# Fitting a nanobody to a putative pterin-4-alpha-carbinolamine dehydratase

The surface this nanobody covers is a stretch of helix and the loop region after it, with several charged and polar side chains. It belongs to a putative pterin-4-alpha-carbinolamine dehydratase from a Gammaproteobacteria bacterium. All structures and outcomes here are computed, and none is measured.

Target sequence: MMSNFAKKQCEAKTSLLTDDEINSHLKEISSEWQLAEDSKSISRSFKFKNYYETMSFVNVVAMVAHQQDHHPEIIINYNTCRVEFSTHSVGGLSLNDFICAARVDGTLNI

Starting nanobody: EVQLVESGGGLVQAGGSLRLSCAASGSIGIRVRQRWYRQAPGKQRELVASIRRDGSTDYVDSVKGRFTISRDNAENTLYLQMNSLKPEDTAVYYCWDLIQGDLYEDYWGQGTQVTVSS

Backbone model:
Amino acid sequence: MMSNFAKKQCEAKTSLLTDDEINSHLKEISSEWQLAEDSKSISRSFKFKNYYETMSFVNVVAMVAHQQDHHPEIIINYNTCRVEFSTHSVGGLSLNDFICAARVDGTLNI
Amino acid sequence: EVQLVESGGGLVQAGGSLRLSCAASGSIGIRVRQRWYRQAPGKQRELVASIRRDGSTDYVDSVKGRFTISRDNAENTLYLQMNSLKPEDTAVYYCWDLIQGDLYEDYWGQGTQVTVSS
């Protein structure tokens, strides 16, 4: 089932989330997303069979980022990919980070 | 499933101290955030103190300098040291825990009564 966040659009004008908002939004995305210890980013690691499947997924993440105009840090190895969302303009997490995380989640279950 | 059990409440005279404990048991995943809340009679539950995974803390202004949140991760126990207690601190105190397991879920304790006499 697709999260309600996966149906939302990122907005260029956004704000830093409070701790209460972060706590609530974490419940709306896959529990495989890790909240950073400083609460300023969320990240998820993905594992694949080979480099081709890894890069295929990376391109899917890139399309989400392009469509939403909100870009993660991506670290790519042979068969793993770590995706990290944060919002530098607000110095931490915004709703956009959770929207994009939810959209990425949605790409795995179709 | 996770259970949170508070202890250490009781009756104390104004100016006194209490130390609350909250023991967590069950299938504990990663503990992401931990907090103490309180609810005075006829009032809404309010945040008292919070500790994040990196150890950073926040307090409501009325308890700053008097209360200290801390934890023992090896014992899965959260603490609230309450010094210089005032009658307005009288409330039921609850611990709260946000845990990353199969899902992100929050859990509440049953509460412990703190009564501060004048």

Numbering runs sequentially along each chain, without an antibody scheme. Every change is made in the binder's recognition loops, CDR1 to CDR3, and each mutant is built on and compared with the running best.

## 1. What do R33M, R35K and R53K do together?

This mutant is predicted to bind worse. The binder's Arg33, Arg35 and Arg53 start with salt bridges to target Asp19, Asp20 and Glu37, respectively. Methionine removes one charge and the lysines keep theirs, but the mutant has no reliable placement, and no single change can be blamed.

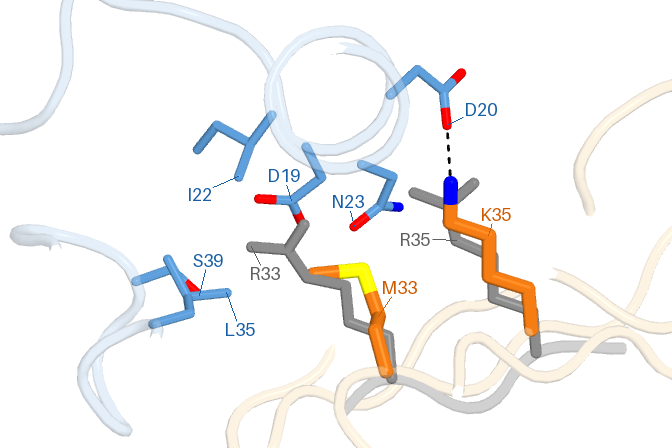
R33M and R35K near target Asp19, Asp20 and Asn23, with old side chains gray, new ones orange and target residues blue. The close-ups each come from a single predicted structure, whose polar contacts are dashed; the discussion ignores those that don't recur across predictions.

## 2. How does Y104R fare in CDR3?

Computed binding goes down sharply. The binder's Tyr104 rests against target Leu26, Lys27 and Ser31 and hydrogen-bonds to the backbone of Trp33. Arginine leaves the binding geometry uncertain, perhaps because a flexible, charged chain cannot replace a ring tipped with a hydroxyl.

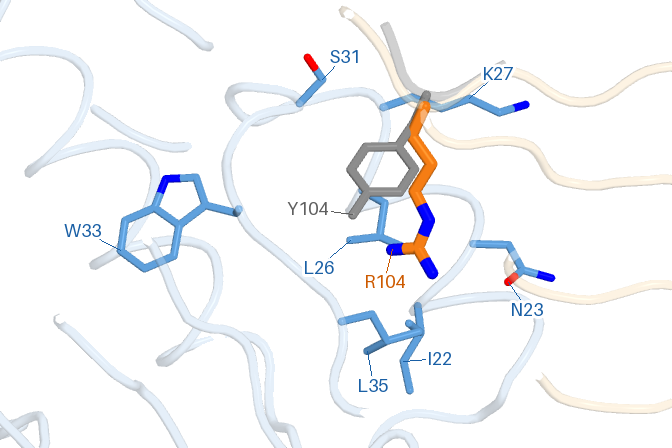
Y104R, overlaid on the earlier pose, near target Leu26, Lys27 and Trp33.

## 3. What follows from R33H in CDR1?

The change is predicted to stabilize the complex, and this mutant becomes the running best. Like arginine, histidine lies against target Asp19 and Asn23 and hydrogen-bonds to Asn23. It gives up the Asp19 salt bridge and hydrogen bonds to Ser39 and the Asp19 backbone, so the contacts alone do not explain the gain.

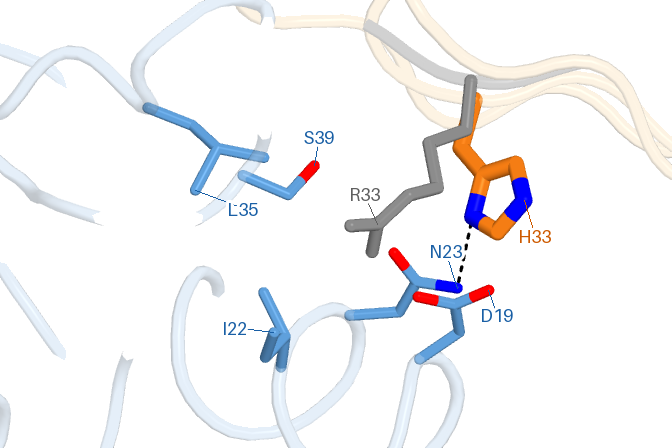
R33H beside target Asp19, Asn23 and Ser39.

## 4. What does Y104R do alongside His33?

Again the modelled interaction gets far weaker. Tyrosine's fit against target Leu26, Lys27 and Ser31 gives way to an uncertain arrangement, and the CDR1 histidine does not compensate.

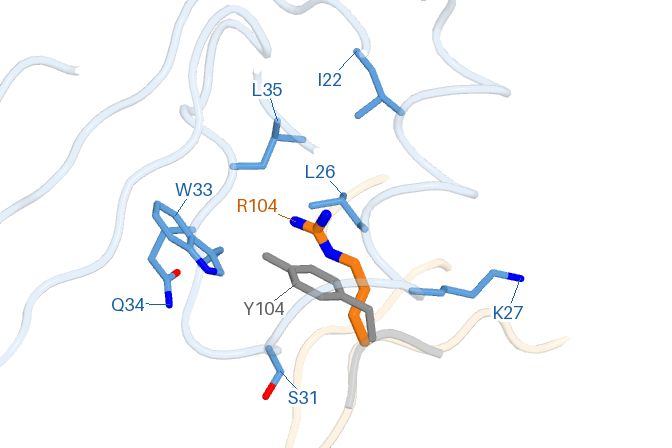
Y104R, overlaid on the earlier pose, near target Leu26, Ser31 and Trp33.

## 5. What about another ring, with Y104H?

This mutant is predicted to bind much more weakly, and it cannot be placed with confidence. Histidine is aromatic but shorter than tyrosine, so it may be unable to cover target Leu26 while reaching the Trp33 backbone.

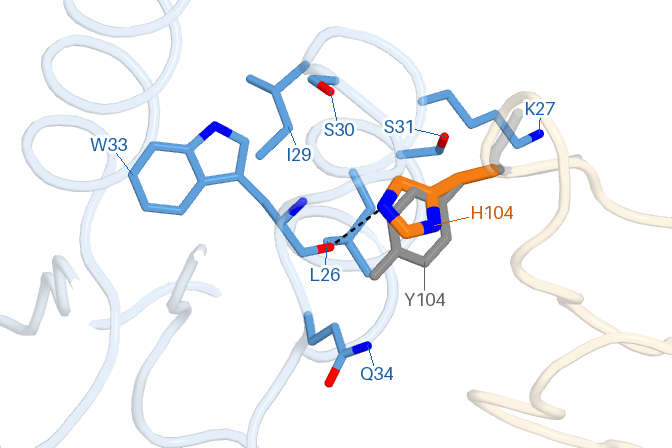
Y104H among target Leu26, Lys27, Ser31 and Trp33.

## 6. How does H33L affect the complex?

It is predicted to destabilize it. Leucine only grazes target Asp19 and Asn23 and cannot make histidine's hydrogen bond. Other contacts go too: binder Trp96 with target Asn23, binder Gly101 with target Ser31, and binder Tyr104 with target Lys27. This suggests that His33 helps seat CDR3.

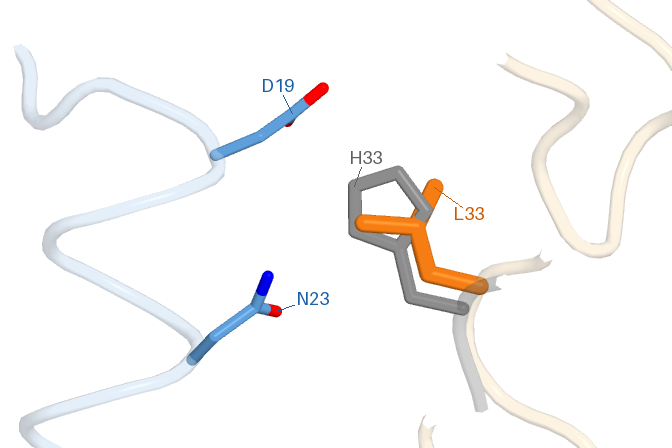
H33L beside target Asp19 and Asn23.

## 7. What comes of R53N, G101S and L103A?

Computed binding goes down. In CDR2, Asn53 still meets target Glu37 but lacks the hydrogen bond that arginine makes to the target's Leu35 backbone in the running best. In CDR3, Ser101 keeps the backbone hydrogen bond to target Ser31, which Ala103 only brushes, as leucine does. The cost cannot be assigned to one change.

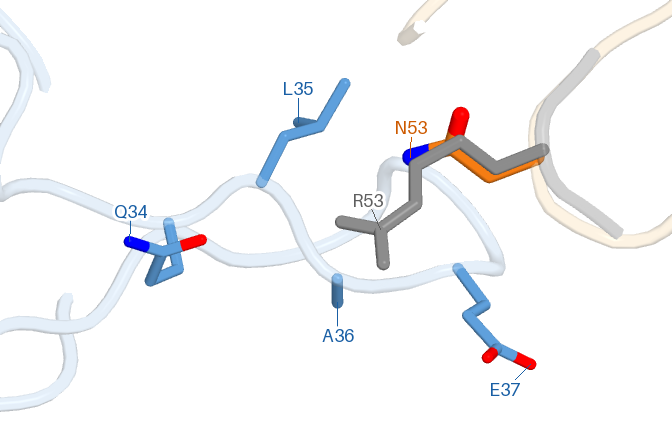
R53N near target Leu35 and Glu37.

## 8. How do R35Y, L103G and Y104E combine?

The mutant is predicted to bind far worse, with no dependable pose. It removes both the charge paired with target Asp20 and the ring beside target Leu26. Glycine may also loosen CDR3, although these effects cannot be separated.

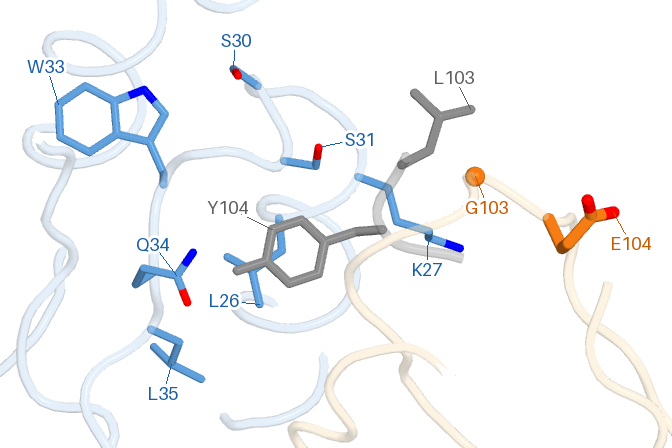
Y104E and L103G, overlaid on the earlier pose, near target Leu26, Lys27 and Ser31.

## 9. What happens with Q100F, L103N and E105D?

The modelled interaction gets much weaker, and its geometry is unclear. The binder's Gln100 hydrogen-bonds to target Gln34 and the backbones of Ser31 and Trp33, which a phenylalanine side chain cannot do. Binder Leu103 and Glu105 hardly reach the target, making Q100F a plausible but untested cause.

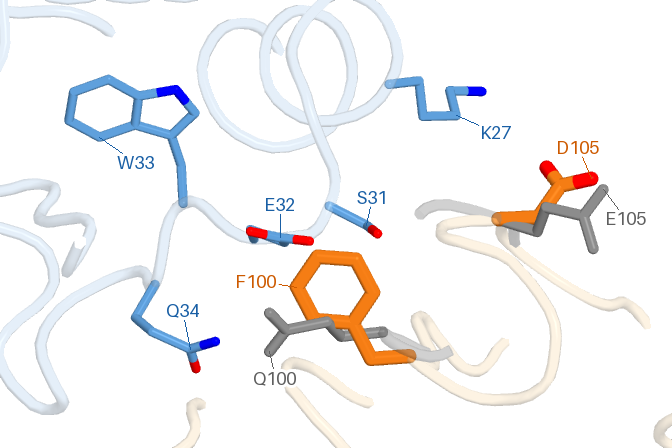
Q100F and E105D, overlaid on the earlier pose, near target Lys27, Ser31 and Gln34.

## 10. What does R53L do in CDR2?

This mutant is predicted to bind more tightly and becomes the running best. Leucine trades arginine's hydrogen bond to the target's Leu35 backbone for close packing with that residue, while staying against Glu37. A snug fit may matter more here than positive charge.

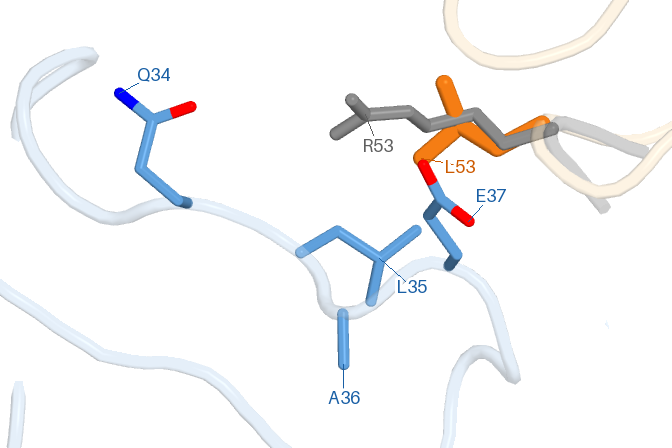
R53L beside target Leu35 and Glu37.

## 11. What is the effect of reversing a charge with D54R?

Computed binding falls steeply. The binder's Asp54 sits against target Glu37, so a positive charge might look attractive, yet arginine yields no trustworthy pose. Its bulk may be the obstacle, though the contacts do not settle this.

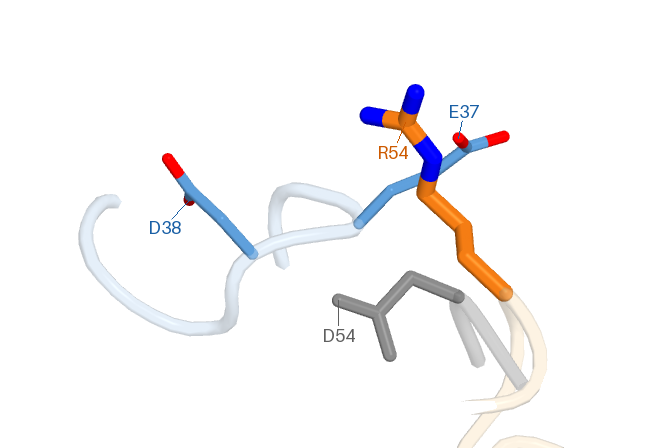
D54R, overlaid on the earlier pose, near target Glu37 and Asp38.

## 12. How does an amide fare, with H33N?

It is predicted to destabilize the complex greatly. Histidine both nestles against target Asn23 and hydrogen-bonds to it, whereas the mutant's position is uncertain. Asparagine can also form hydrogen bonds, which suggests that the ring's shape matters too.

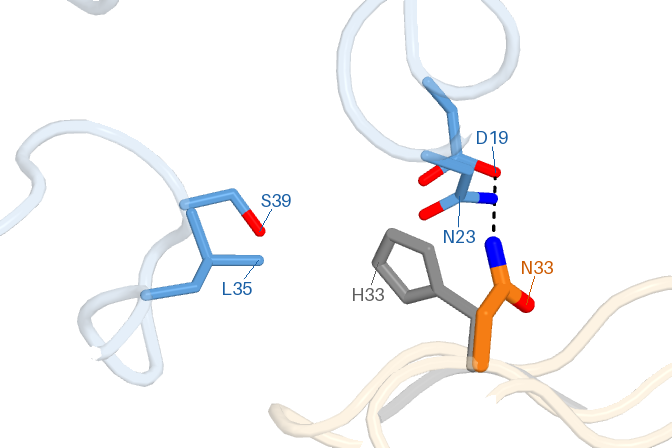
H33N near target Asp19 and Asn23.

## 13. What do R35N, W96Y and D106W bring?

The modelled interaction gets far weaker, with no reliable arrangement. The changes remove the charges that pair with target Asp20 and Lys27 and shrink the ring beside target Asn23. Any of these could weaken the hold on the helix.

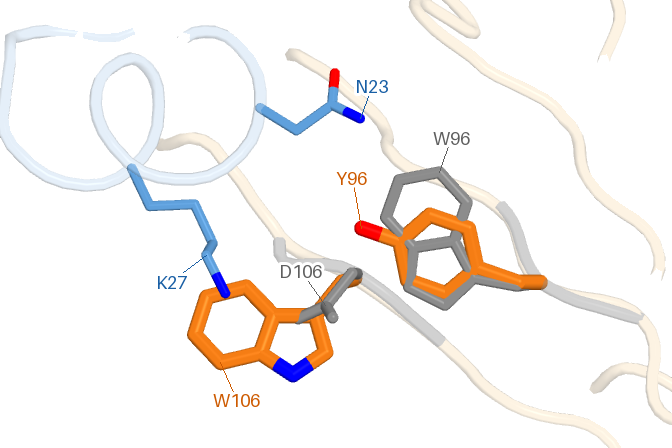
D106W and W96Y, overlaid on the earlier pose, near target Asn23 and Lys27.

## 14. Where do I30T, D54N and D102T lead?

Computed binding goes up, and all three enter the running best. Binder Asn54 stays against target Glu37 and adds a hydrogen bond to its backbone, while binder Thr102 keeps the backbone hydrogen bond to target Ser31. Binder position 30 loses its faint contact with target Gln34, and binder Leu53 no longer rests against target Leu35. The new bond and reduced charge repulsion may explain the gain, but D54N is not tested alone.

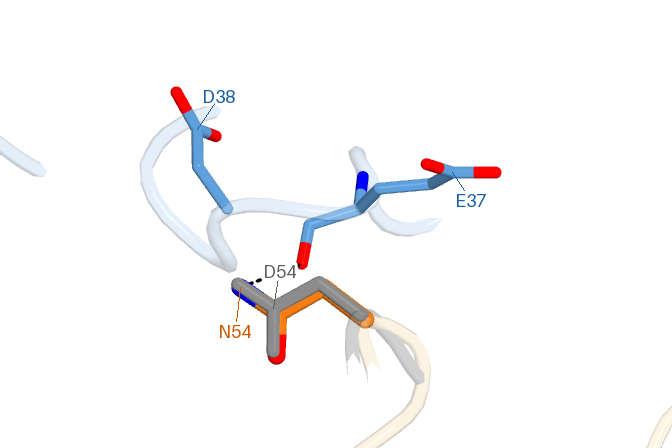
D54N beside target Glu37 and Asp38.

## 15. What if H33R brings back arginine?

The mutant is predicted to bind much worse. Arginine regains its salt bridge to target Asp19 and its hydrogen bond to Ser39. It still hydrogen-bonds to target Asn23 but no longer lies snugly against it. Extra polar contacts apparently cannot replace histidine's fit.

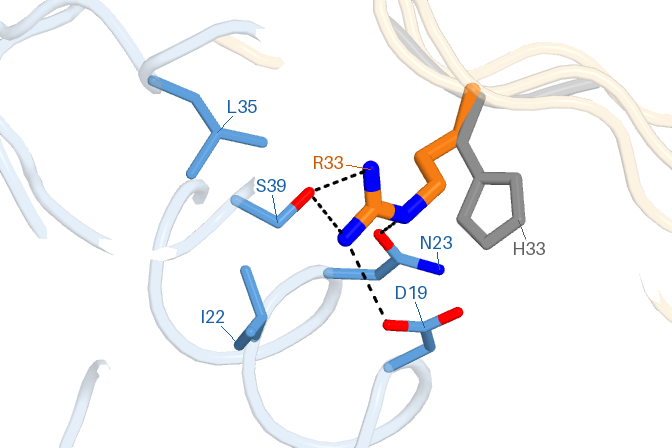
H33R near target Asp19, Asn23 and Ser39.

## 16. How does H33L behave in this background?

Computed binding drops a long way. Leucine loses histidine's hold on target Asp19 and only skims Asn23. Binder Val32 gains contact with target Leu35, but binder Leu98 loses its packing with target Lys27, again suggesting that position 33 influences CDR3.

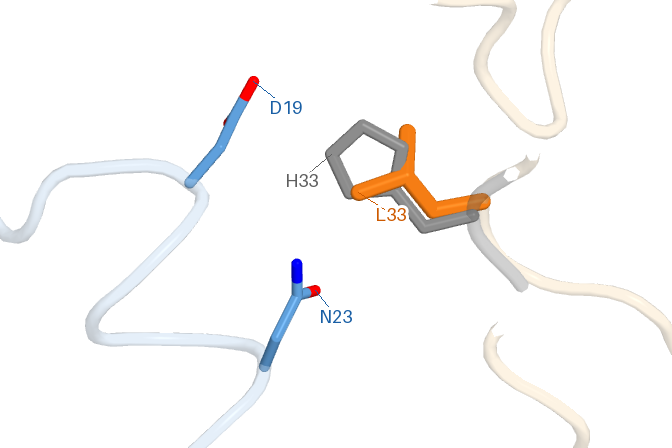
H33L with target Asp19 and Asn23.

## 17. What results from L98N, Q100R and Y104L?

This mutant is predicted to bind far more weakly, and its placement is doubtful. In the running best, Leu98 lies against target Asn23 and Lys27, while the binder's Gln100 and Tyr104 both hydrogen-bond to the target's Trp33 backbone. Replacing all three probably disturbs both packing and hydrogen bonding.

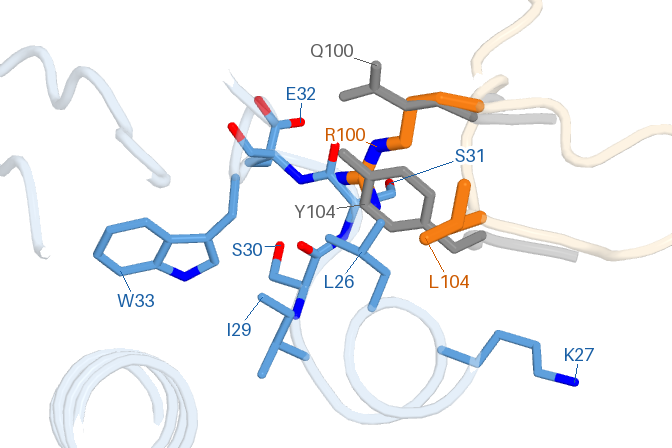
Y104L and Q100R, overlaid on the earlier pose, near target Leu26, Ser31 and Trp33.

## What this target wants from a binder

The overall best is mutant 14, which carries I30T, R33H, R53L, D54N and D102T. It is predicted to bind far better than the start, with a confidently modelled interface.

Final nanobody: EVQLVESGGGLVQAGGSLRLSCAASGSIGTRVHQRWYRQAPGKQRELVASIRLNGSTDYVDSVKGRFTISRDNAENTLYLQMNSLKPEDTAVYYCWDLIQGTLYEDYWGQGTQVTVSS

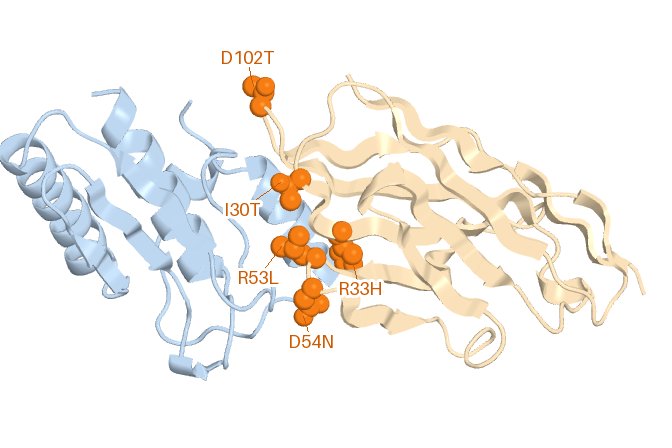
The final complex, with the target pale blue, the binder pale orange and changed side chains as orange spheres.

Along the helix, the predictions favor histidine at binder position 33, joining the binder's Trp96 and Leu98 around target Asn23. Binder Arg35, Arg52 and Asp106 complement the charges of target Asp20, Asp19 and Lys27, respectively, though none is tested alone.

Along the loop, they favor side chains that reach the target's backbone: Tyr104 and, on evidence from combined changes, Gln100 and Asn54. Beside target Glu37, the preferred pair is uncharged, with leucine at binder position 53 and a small amide at 54.

The predictions argue against arginine, leucine or asparagine at binder position 33, arginine at 54, and arginine or histidine at 104. An acidic neighbor on this target is not reason enough to add a positive charge.